Mutations in a nanobody against SsrA-binding protein

The target was SsrA-binding protein: MSIIQNRKAFHDYFIEEKLEAGLVLEGWEVKAIRAGRVQLKESYVDWKNGAFWLIGCHITPLQSASTHVKPDPVRPRKLLMSQAEINRFIGKVERAGYTMMALDLHYTKGNVKAEVGLAKGKKLHDKRDTEKDREWQREKQRVMKNQRGAA

The starting nanobody, numbered sequentially rather than by an antibody scheme: AVQLQASGGGFVQPGGSLRLSCAASGFTSDIRAMGWFRQAPGKEREFVSAIALSGGSTYYADSVKGRFTISRDNSKNTVYLQMNSLRAEDTATYYCAAASLLAPFHEHRVHYWGQGTQVTVSS

Here is the predicted structure of the unmutated complex.
Amino acid sequence: MSIIQNRKAFHDYFIEEKLEAGLVLEGWEVKAIRAGRVQLKESYVDWKNGAFWLIGCHITPLQSASTHVKPDPVRPRKLLMSQAEINRFIGKVERAGYTMMALDLHYTKGNVKAEVGLAKGKKLHDKRDTEKDREWQREKQRVMKNQRGAA
Amino acid sequence: AVQLQASGGGFVQPGGSLRLSCAASGFTSDIRAMGWFRQAPGKEREFVSAIALSGGSTYYADSVKGRFTISRDNSKNTVYLQMNSLRAEDTATYYCAAASLLAPFHEHRVHYWGQGTQVTVSS
Repeated sequence: MSIIQNRKAFHDYFIEEKLEAGLVLEGWEVKAIRAGRVQLKESYVDWKNGAFWLIGCHITPLQSASTHVKPDPVRPRKLLMSQAEINRFIGKVERAGYTMMALDLHYTKGNVKAEVGLAKGKKLHDKRDTEKDREWQREKQRVMKNQRGAA
Repeated sequence: AVQLQASGGGFVQPGGSLRLSCAASGFTSDIRAMGWFRQAPGKEREFVSAIALSGGSTYYADSVKGRFTISRDNSKNTVYLQMNSLRAEDTATYYCAAASLLAPFHEHRVHYWGQGTQVTVSS
């Protein structure tokens, strides 16, 4: 059952390969995800200590979270993959110019899982530059529509 | 901690060439890509080129494709940027960068930055 989809990933990239990965979550995060308080936008996958990590996935704590828990909404979360899966993905990222992305979060038998993909984009450069170009084009169009002035 | 030392900048006439070097020390297995960004006065820092430290995949900004070549020394943690057919718009401070993954080589994913080396293209 789907929780959230990374729609921009499918728009900007060709997805060549996918796999289901586990996700290391704290109890407050599981509760918050079940309440729909999760955003996958702006997330990316990073590599550290022999594992892939989901970075920038925002999970907003419920008000009922204990004061003894100091939840970090954007803490890094480890992706659980077999060693064979890790070796395959890291090799393609480094050799063939693929990027690794979280494509969605979903439930499998009541557990939160991530679908992780190997993606090949039109350009393997700074995603921020592309977003700035789009933002500039939108601002330019807005200014042109409003050039007849403020009332 | 990884430390990056960029060198090779200087003054050159339009159409000229320069070769930048970036030597890394304190390198860890968590760093798998190196590359270059540049920043002209009054402008935001922009991506130039990146290379995977395993397998040798390379990437370039559109503005430098065909003119710049990134490479590395197989026996050292040193990355080079050969810059040919230089233009006035290439004038900038060039920063070496290191990151855990090659793609995307985004500024916010850079783990370590070098100090920068100035490239000036002028008559």

All structures and binding effects described here were computed, and none was measured.

The first candidate carried P104->T in the binder's CDR3, where proline had only grazed target T99. Computationally, it bound far better than the starting design and became the parent. T104 settled against target strand residue Y44, while a shift in pose cost binder A52 its packing on target E94 and broke hydrogen bonds to target R95 and T99. Removing the proline ring may have freed the loop to fit the strand.

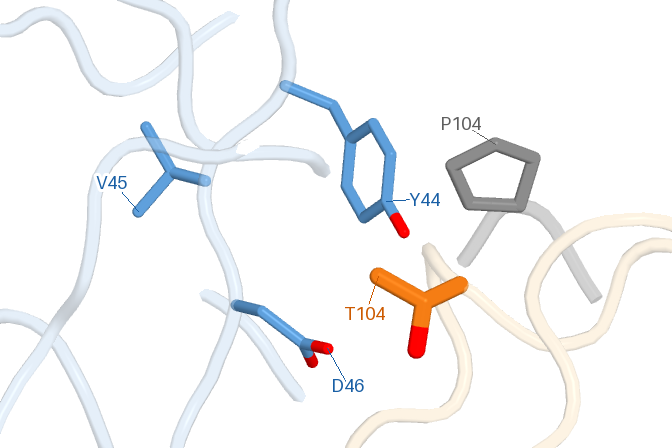
P104->T near target Y44, V45 and D46, with the old binder laid onto the new pose, the old side chain gray, the new one orange and target residues blue. Each close-up shows one of several predicted models, with close polar atoms joined by dashes; only those that persist from model to model count as bonds in the text.

S100->H replaced a CDR3 serine that hydrogen-bonded to target D46 and lay against W47. The predicted verdict was little change, and the parent stayed. Histidine bonded instead to the backbone of target W47 and touched W47 and K48, while binder H108 reached target D133. One set of contacts had apparently been traded for another of similar worth.

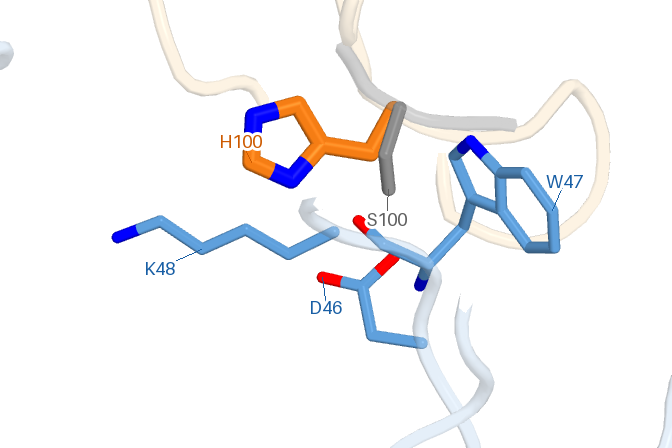
S100->H beside target D46, W47 and K48.

In CDR2, A52->Y changed an alanine that just brushed target E94. This candidate came out far behind the parent in the predictions and was dropped. It could not be placed reliably on the target, so no contacts explained the loss, though the space beside the helix may have been too tight for tyrosine.

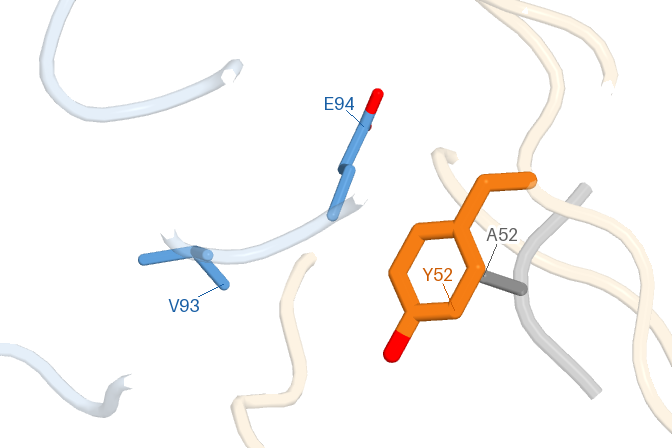
A52->Y with target V93 and E94.

The next candidate combined M34->R, at a CDR1 position without lasting target contact, and R109->Q, at a CDR3 position resting on target Y44. It was predicted to attach much less firmly, and neither mutation was kept. R34 made no stable contact, Q109 still met Y44, and binder S57 gained packing on target R95. Position 34 usually faces a nanobody's core, where a charge would be costly, but the two effects could not be separated.

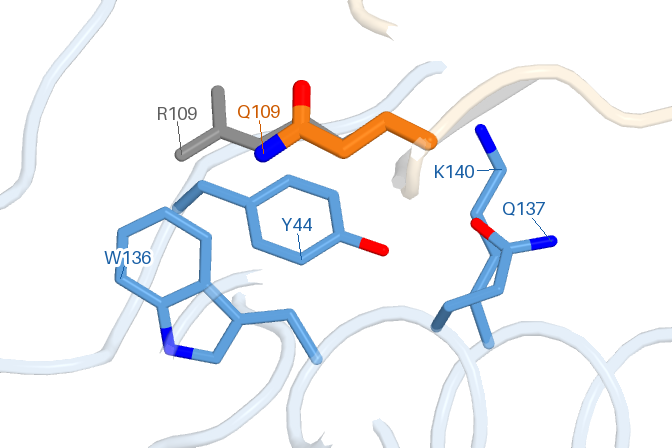
R109->Q with target Y44, W136, Q137 and K140, the old binder laid onto the new pose.

G55->A, at a CDR2 glycine with no regular partner, was then paired with S100->H, at the serine touching target D46 and W47. By the model's reckoning this was a stronger binder, and it became the parent. A55 lightly touched target E94, and H100 engaged target W47 through packing and a backbone hydrogen bond. Binder A52 regained its packing on E94, and binder T104 bonded to D46. Since histidine alone had been neutral, the alanine probably made the difference, by itself or together with H100, perhaps by stiffening CDR2.

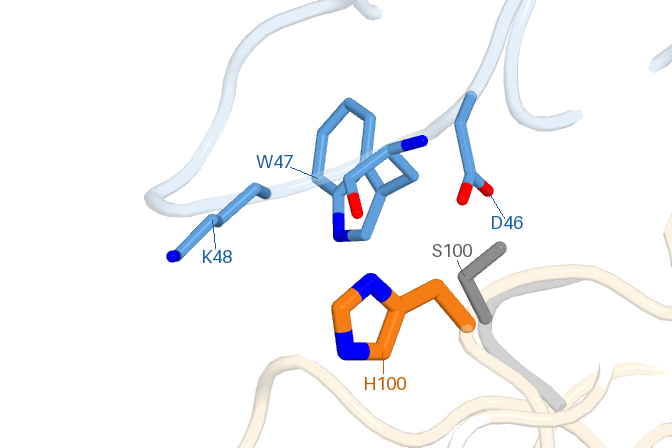
S100->H alongside target D46, W47 and K48.

H106->E altered a CDR3 histidine that had no persistent contact with the target. In the computation it bound comparably to the parent, which was retained. The pose moved, but glutamate found no steady partner either, suggesting that this position contributed little.

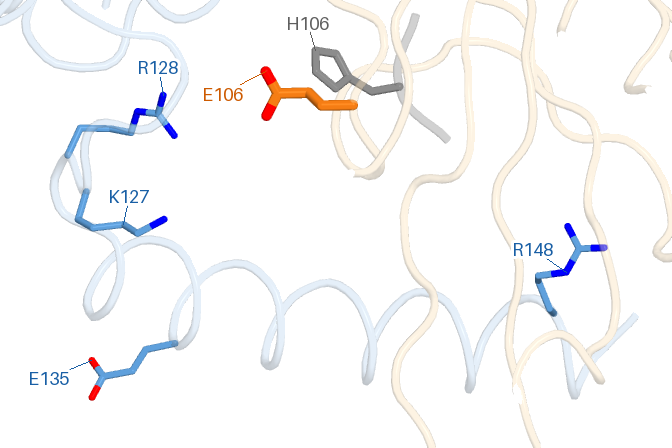
H106->E with target K127, R128, E135 and R148.

D30->E lengthened a CDR1 aspartate that leaned on target K48 and hydrogen-bonded to the backbone of N49. The modelled verdict was severe impairment, so aspartate stayed. Glutamate kept the hydrogen bond but lay against N49 instead of K48, in a shifted pose. With the charge unchanged, the extra methylene likely spoiled the fit where the target's strand ran into a loop.

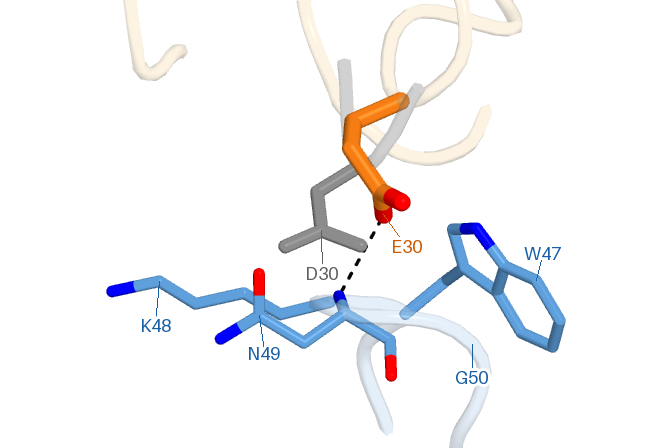
D30->E near target W47, K48, N49 and G50.

Another candidate joined H100->S, reverting the histidine on target W47, with H106->R at the unengaged CDR3 position. It came out about level with the parent in the predictions and was not adopted. S100 touched W47 and bonded to target D46, while binder T104 lost its own bond to D46. R106 skimmed target L124, H125, D129 and D133, and binder E44 met target R134. These changes were either minor or cancelled each other.

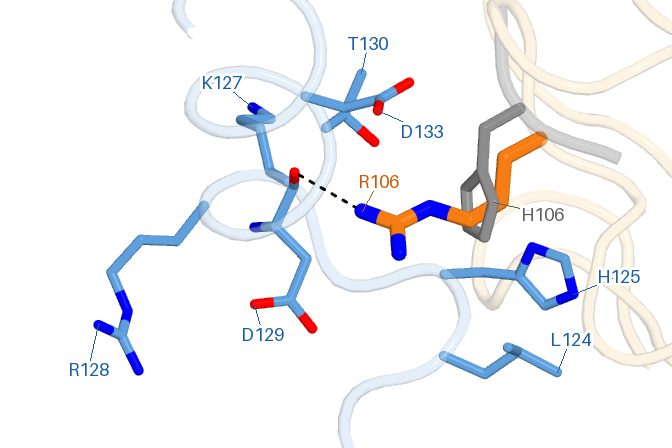
H106->R among target residues including L124, H125, D129 and D133.

R109->W put a broad aromatic ring in place of the arginine lying on target Y44. Carrying it, the binder was expected to hold much less firmly, and the parent stood. Tryptophan left Y44 for target W136, and its backbone bonded to target K140. Target D46 meanwhile exchanged its hydrogen bond with binder T104 for one with H100. The new contacts seemed a poor substitute for the original arrangement around Y44 and D46.

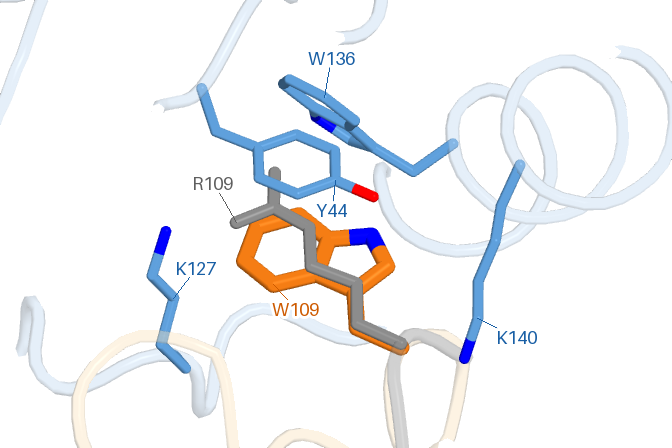
R109->W with target Y44, K127, W136 and K140, the old binder laid onto the new pose.

L102->I moved the branch point of a CDR3 side chain that had only glanced off target E94. The model rated this a stronger binder, and it became the parent. I102 fitted against target helix residues V93 and E94. Its neighbor L101 left target D46 and gained F52 and V93, although binder Y59 lost its bond to the backbone of target G97. Closer hydrophobic packing between helix and strands probably outweighed that loss.

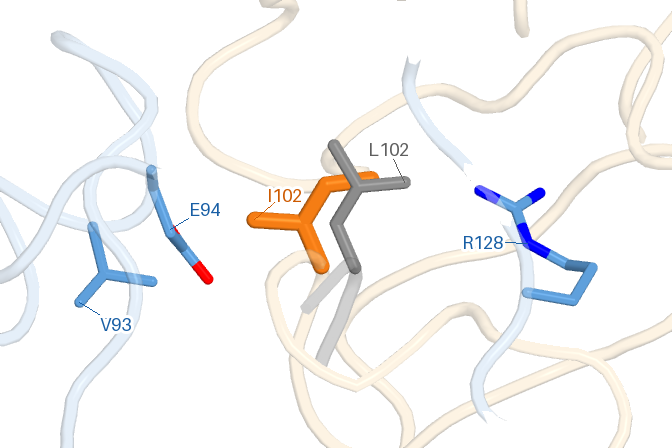
L102->I with target V93, E94 and R128.

L101->E changed that neighboring leucine, now nestled among target W47, F52 and V93. Computationally, it compared very unfavorably with the parent and was discarded. No dependable pose emerged, but burying a carboxylate among these nonpolar side chains would presumably have cost its hydration with little in return.

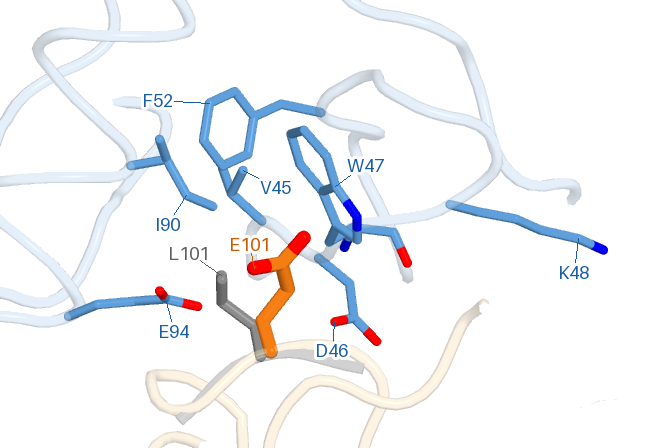
L101->E laid onto the parent's pose, near target residues including W47, F52 and I90.

H108->T replaced a CDR3 histidine that by then made only faint contact with target T130. The predicted verdict was essentially no change, and histidine was retained. Threonine had no consistent target contact, so this peripheral touch appeared dispensable.

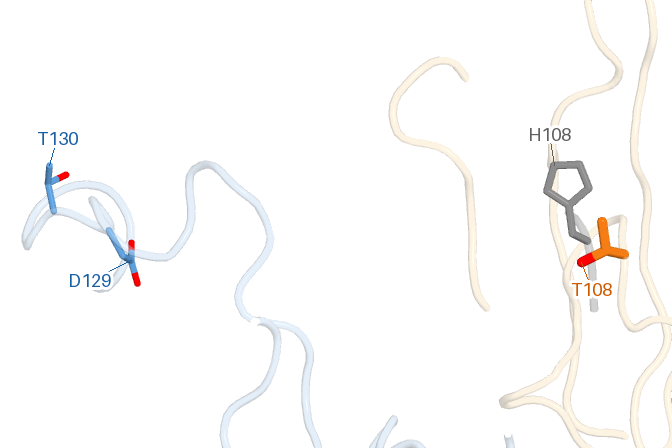
H108->T with target D129 and T130.

I102->H placed a polar ring where isoleucine met target V93 and E94. It was predicted to fall far behind the parent and was set aside. Histidine kept no stable contact, and as the pose shifted, binder S57 lost its bond to the E94 backbone and binder L101 came off target F52. An aliphatic side chain here seemed to help seat both CDR2 and CDR3.

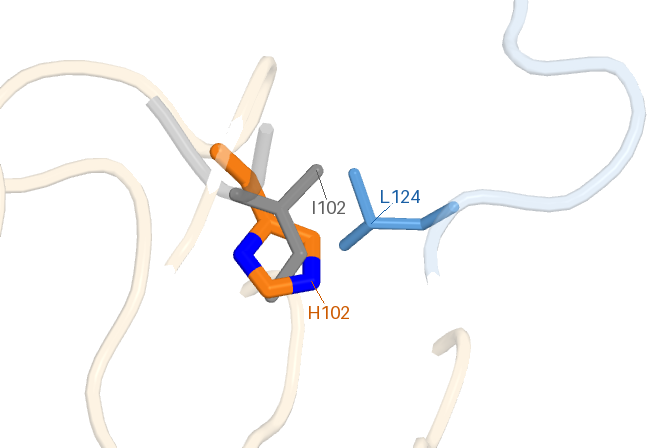
I102->H with target L124, the old binder laid onto the new pose.

H100->K exchanged the histidine that lay on target W47 and bonded to its backbone. With lysine, the binder was expected to attach far less firmly, so the parent remained. The pose was too uncertain to interpret, but a long, charged chain may have been unsuited to a site that accepted both serine and histidine.

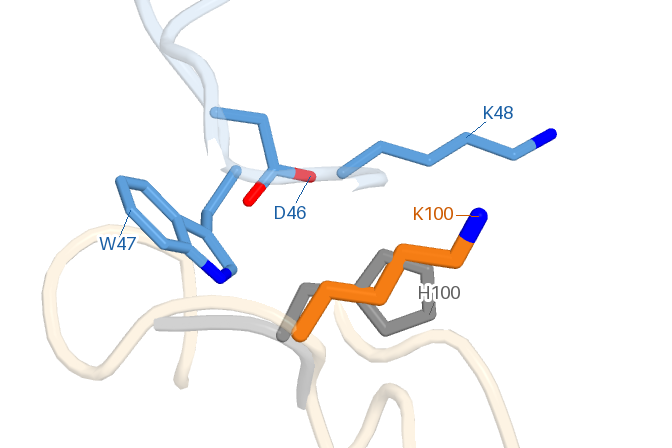
H100->K laid onto the parent's pose beside target D46, W47 and K48.

D30->A and A52->H came together, the former at the contact with target K48 and N49, the latter at a marginal contact with target E94. By the model's reckoning this was a much weaker binder, and it was not kept. There was no trustworthy pose to inspect. Either losing the aspartate's hydrogen bond or crowding the helix could have been responsible, as both positions had already been sensitive to change.

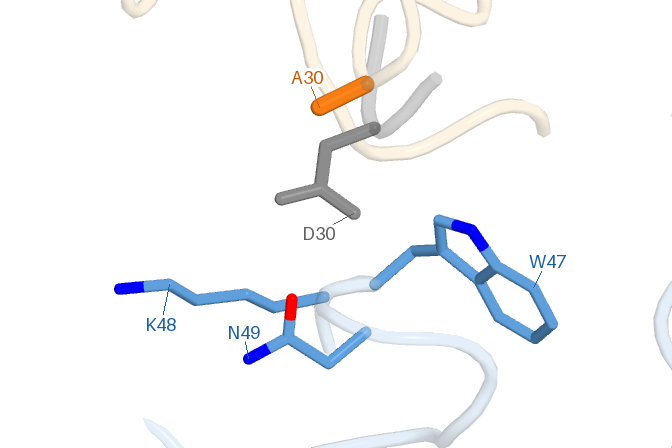
D30->A laid onto the parent's pose near target W47, K48 and N49.

H100->S was then made alone, again removing the histidine from target W47. Computationally, it bound less well than the parent, and histidine stayed. Serine preserved both the packing and the backbone bond to W47, but binder L101 slipped from target V93 toward D46, and binder T104 lost its packing on D46. Serine and histidine had looked interchangeable earlier, so the advantage of histidine probably depended on its surroundings, which now included I102.

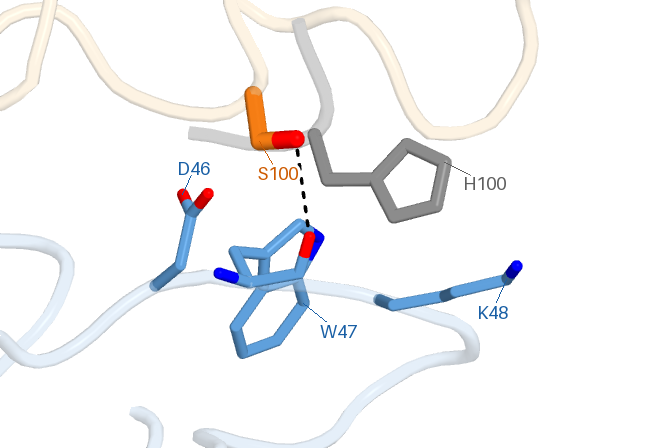
H100->S beside target D46, W47 and K48.

The best design overall carried G55->A, S100->H, L102->I and P104->T. It had a confidently modelled interface and was predicted to bind far better than the start.

Its sequence was: AVQLQASGGGFVQPGGSLRLSCAASGFTSDIRAMGWFRQAPGKEREFVSAIALSAGSTYYADSVKGRFTISRDNSKNTVYLQMNSLRAEDTATYYCAAAHLIATFHEHRVHYWGQGTQVTVSS

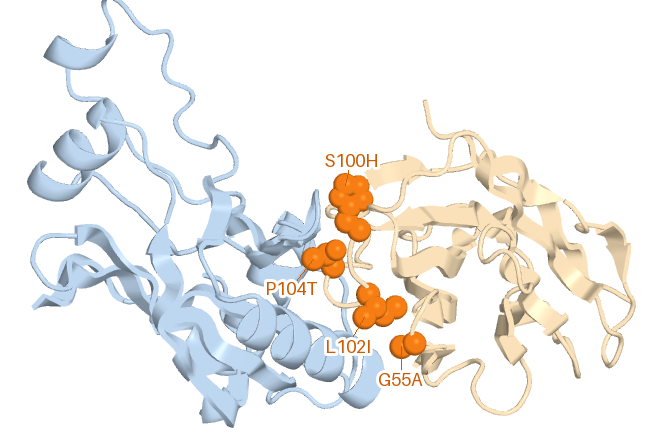
The whole final complex, with the target pale blue, the binder pale orange and side chains differing from the start as orange spheres.

Against this target, the predictions favored a CDR3 that bridged strands and helix with aliphatic side chains: binder L101 on target W47, F52 and V93, and the beta-branched I102 on target V93 and E94. Polar binder residues lined the target strand, with H100 bonded to the W47 backbone, T104 and H111 bonded to D46, and T104 and R109 against Y44. In CDR1, the short acid D30 suited target K48 and N49, and binder R32 formed a salt bridge with target E94, although R32, like H111, was never varied. In CDR2, small residues were favored beside the helix, with alanine at 52 and 55.

The predictions argued against a charge at binder position 101, a polar ring at 102, lysine at 100, a longer acid at 30, and bulky aromatics at 52 or 109. Positions 106 and 108 tolerated the mutations tried but offered no predicted gain.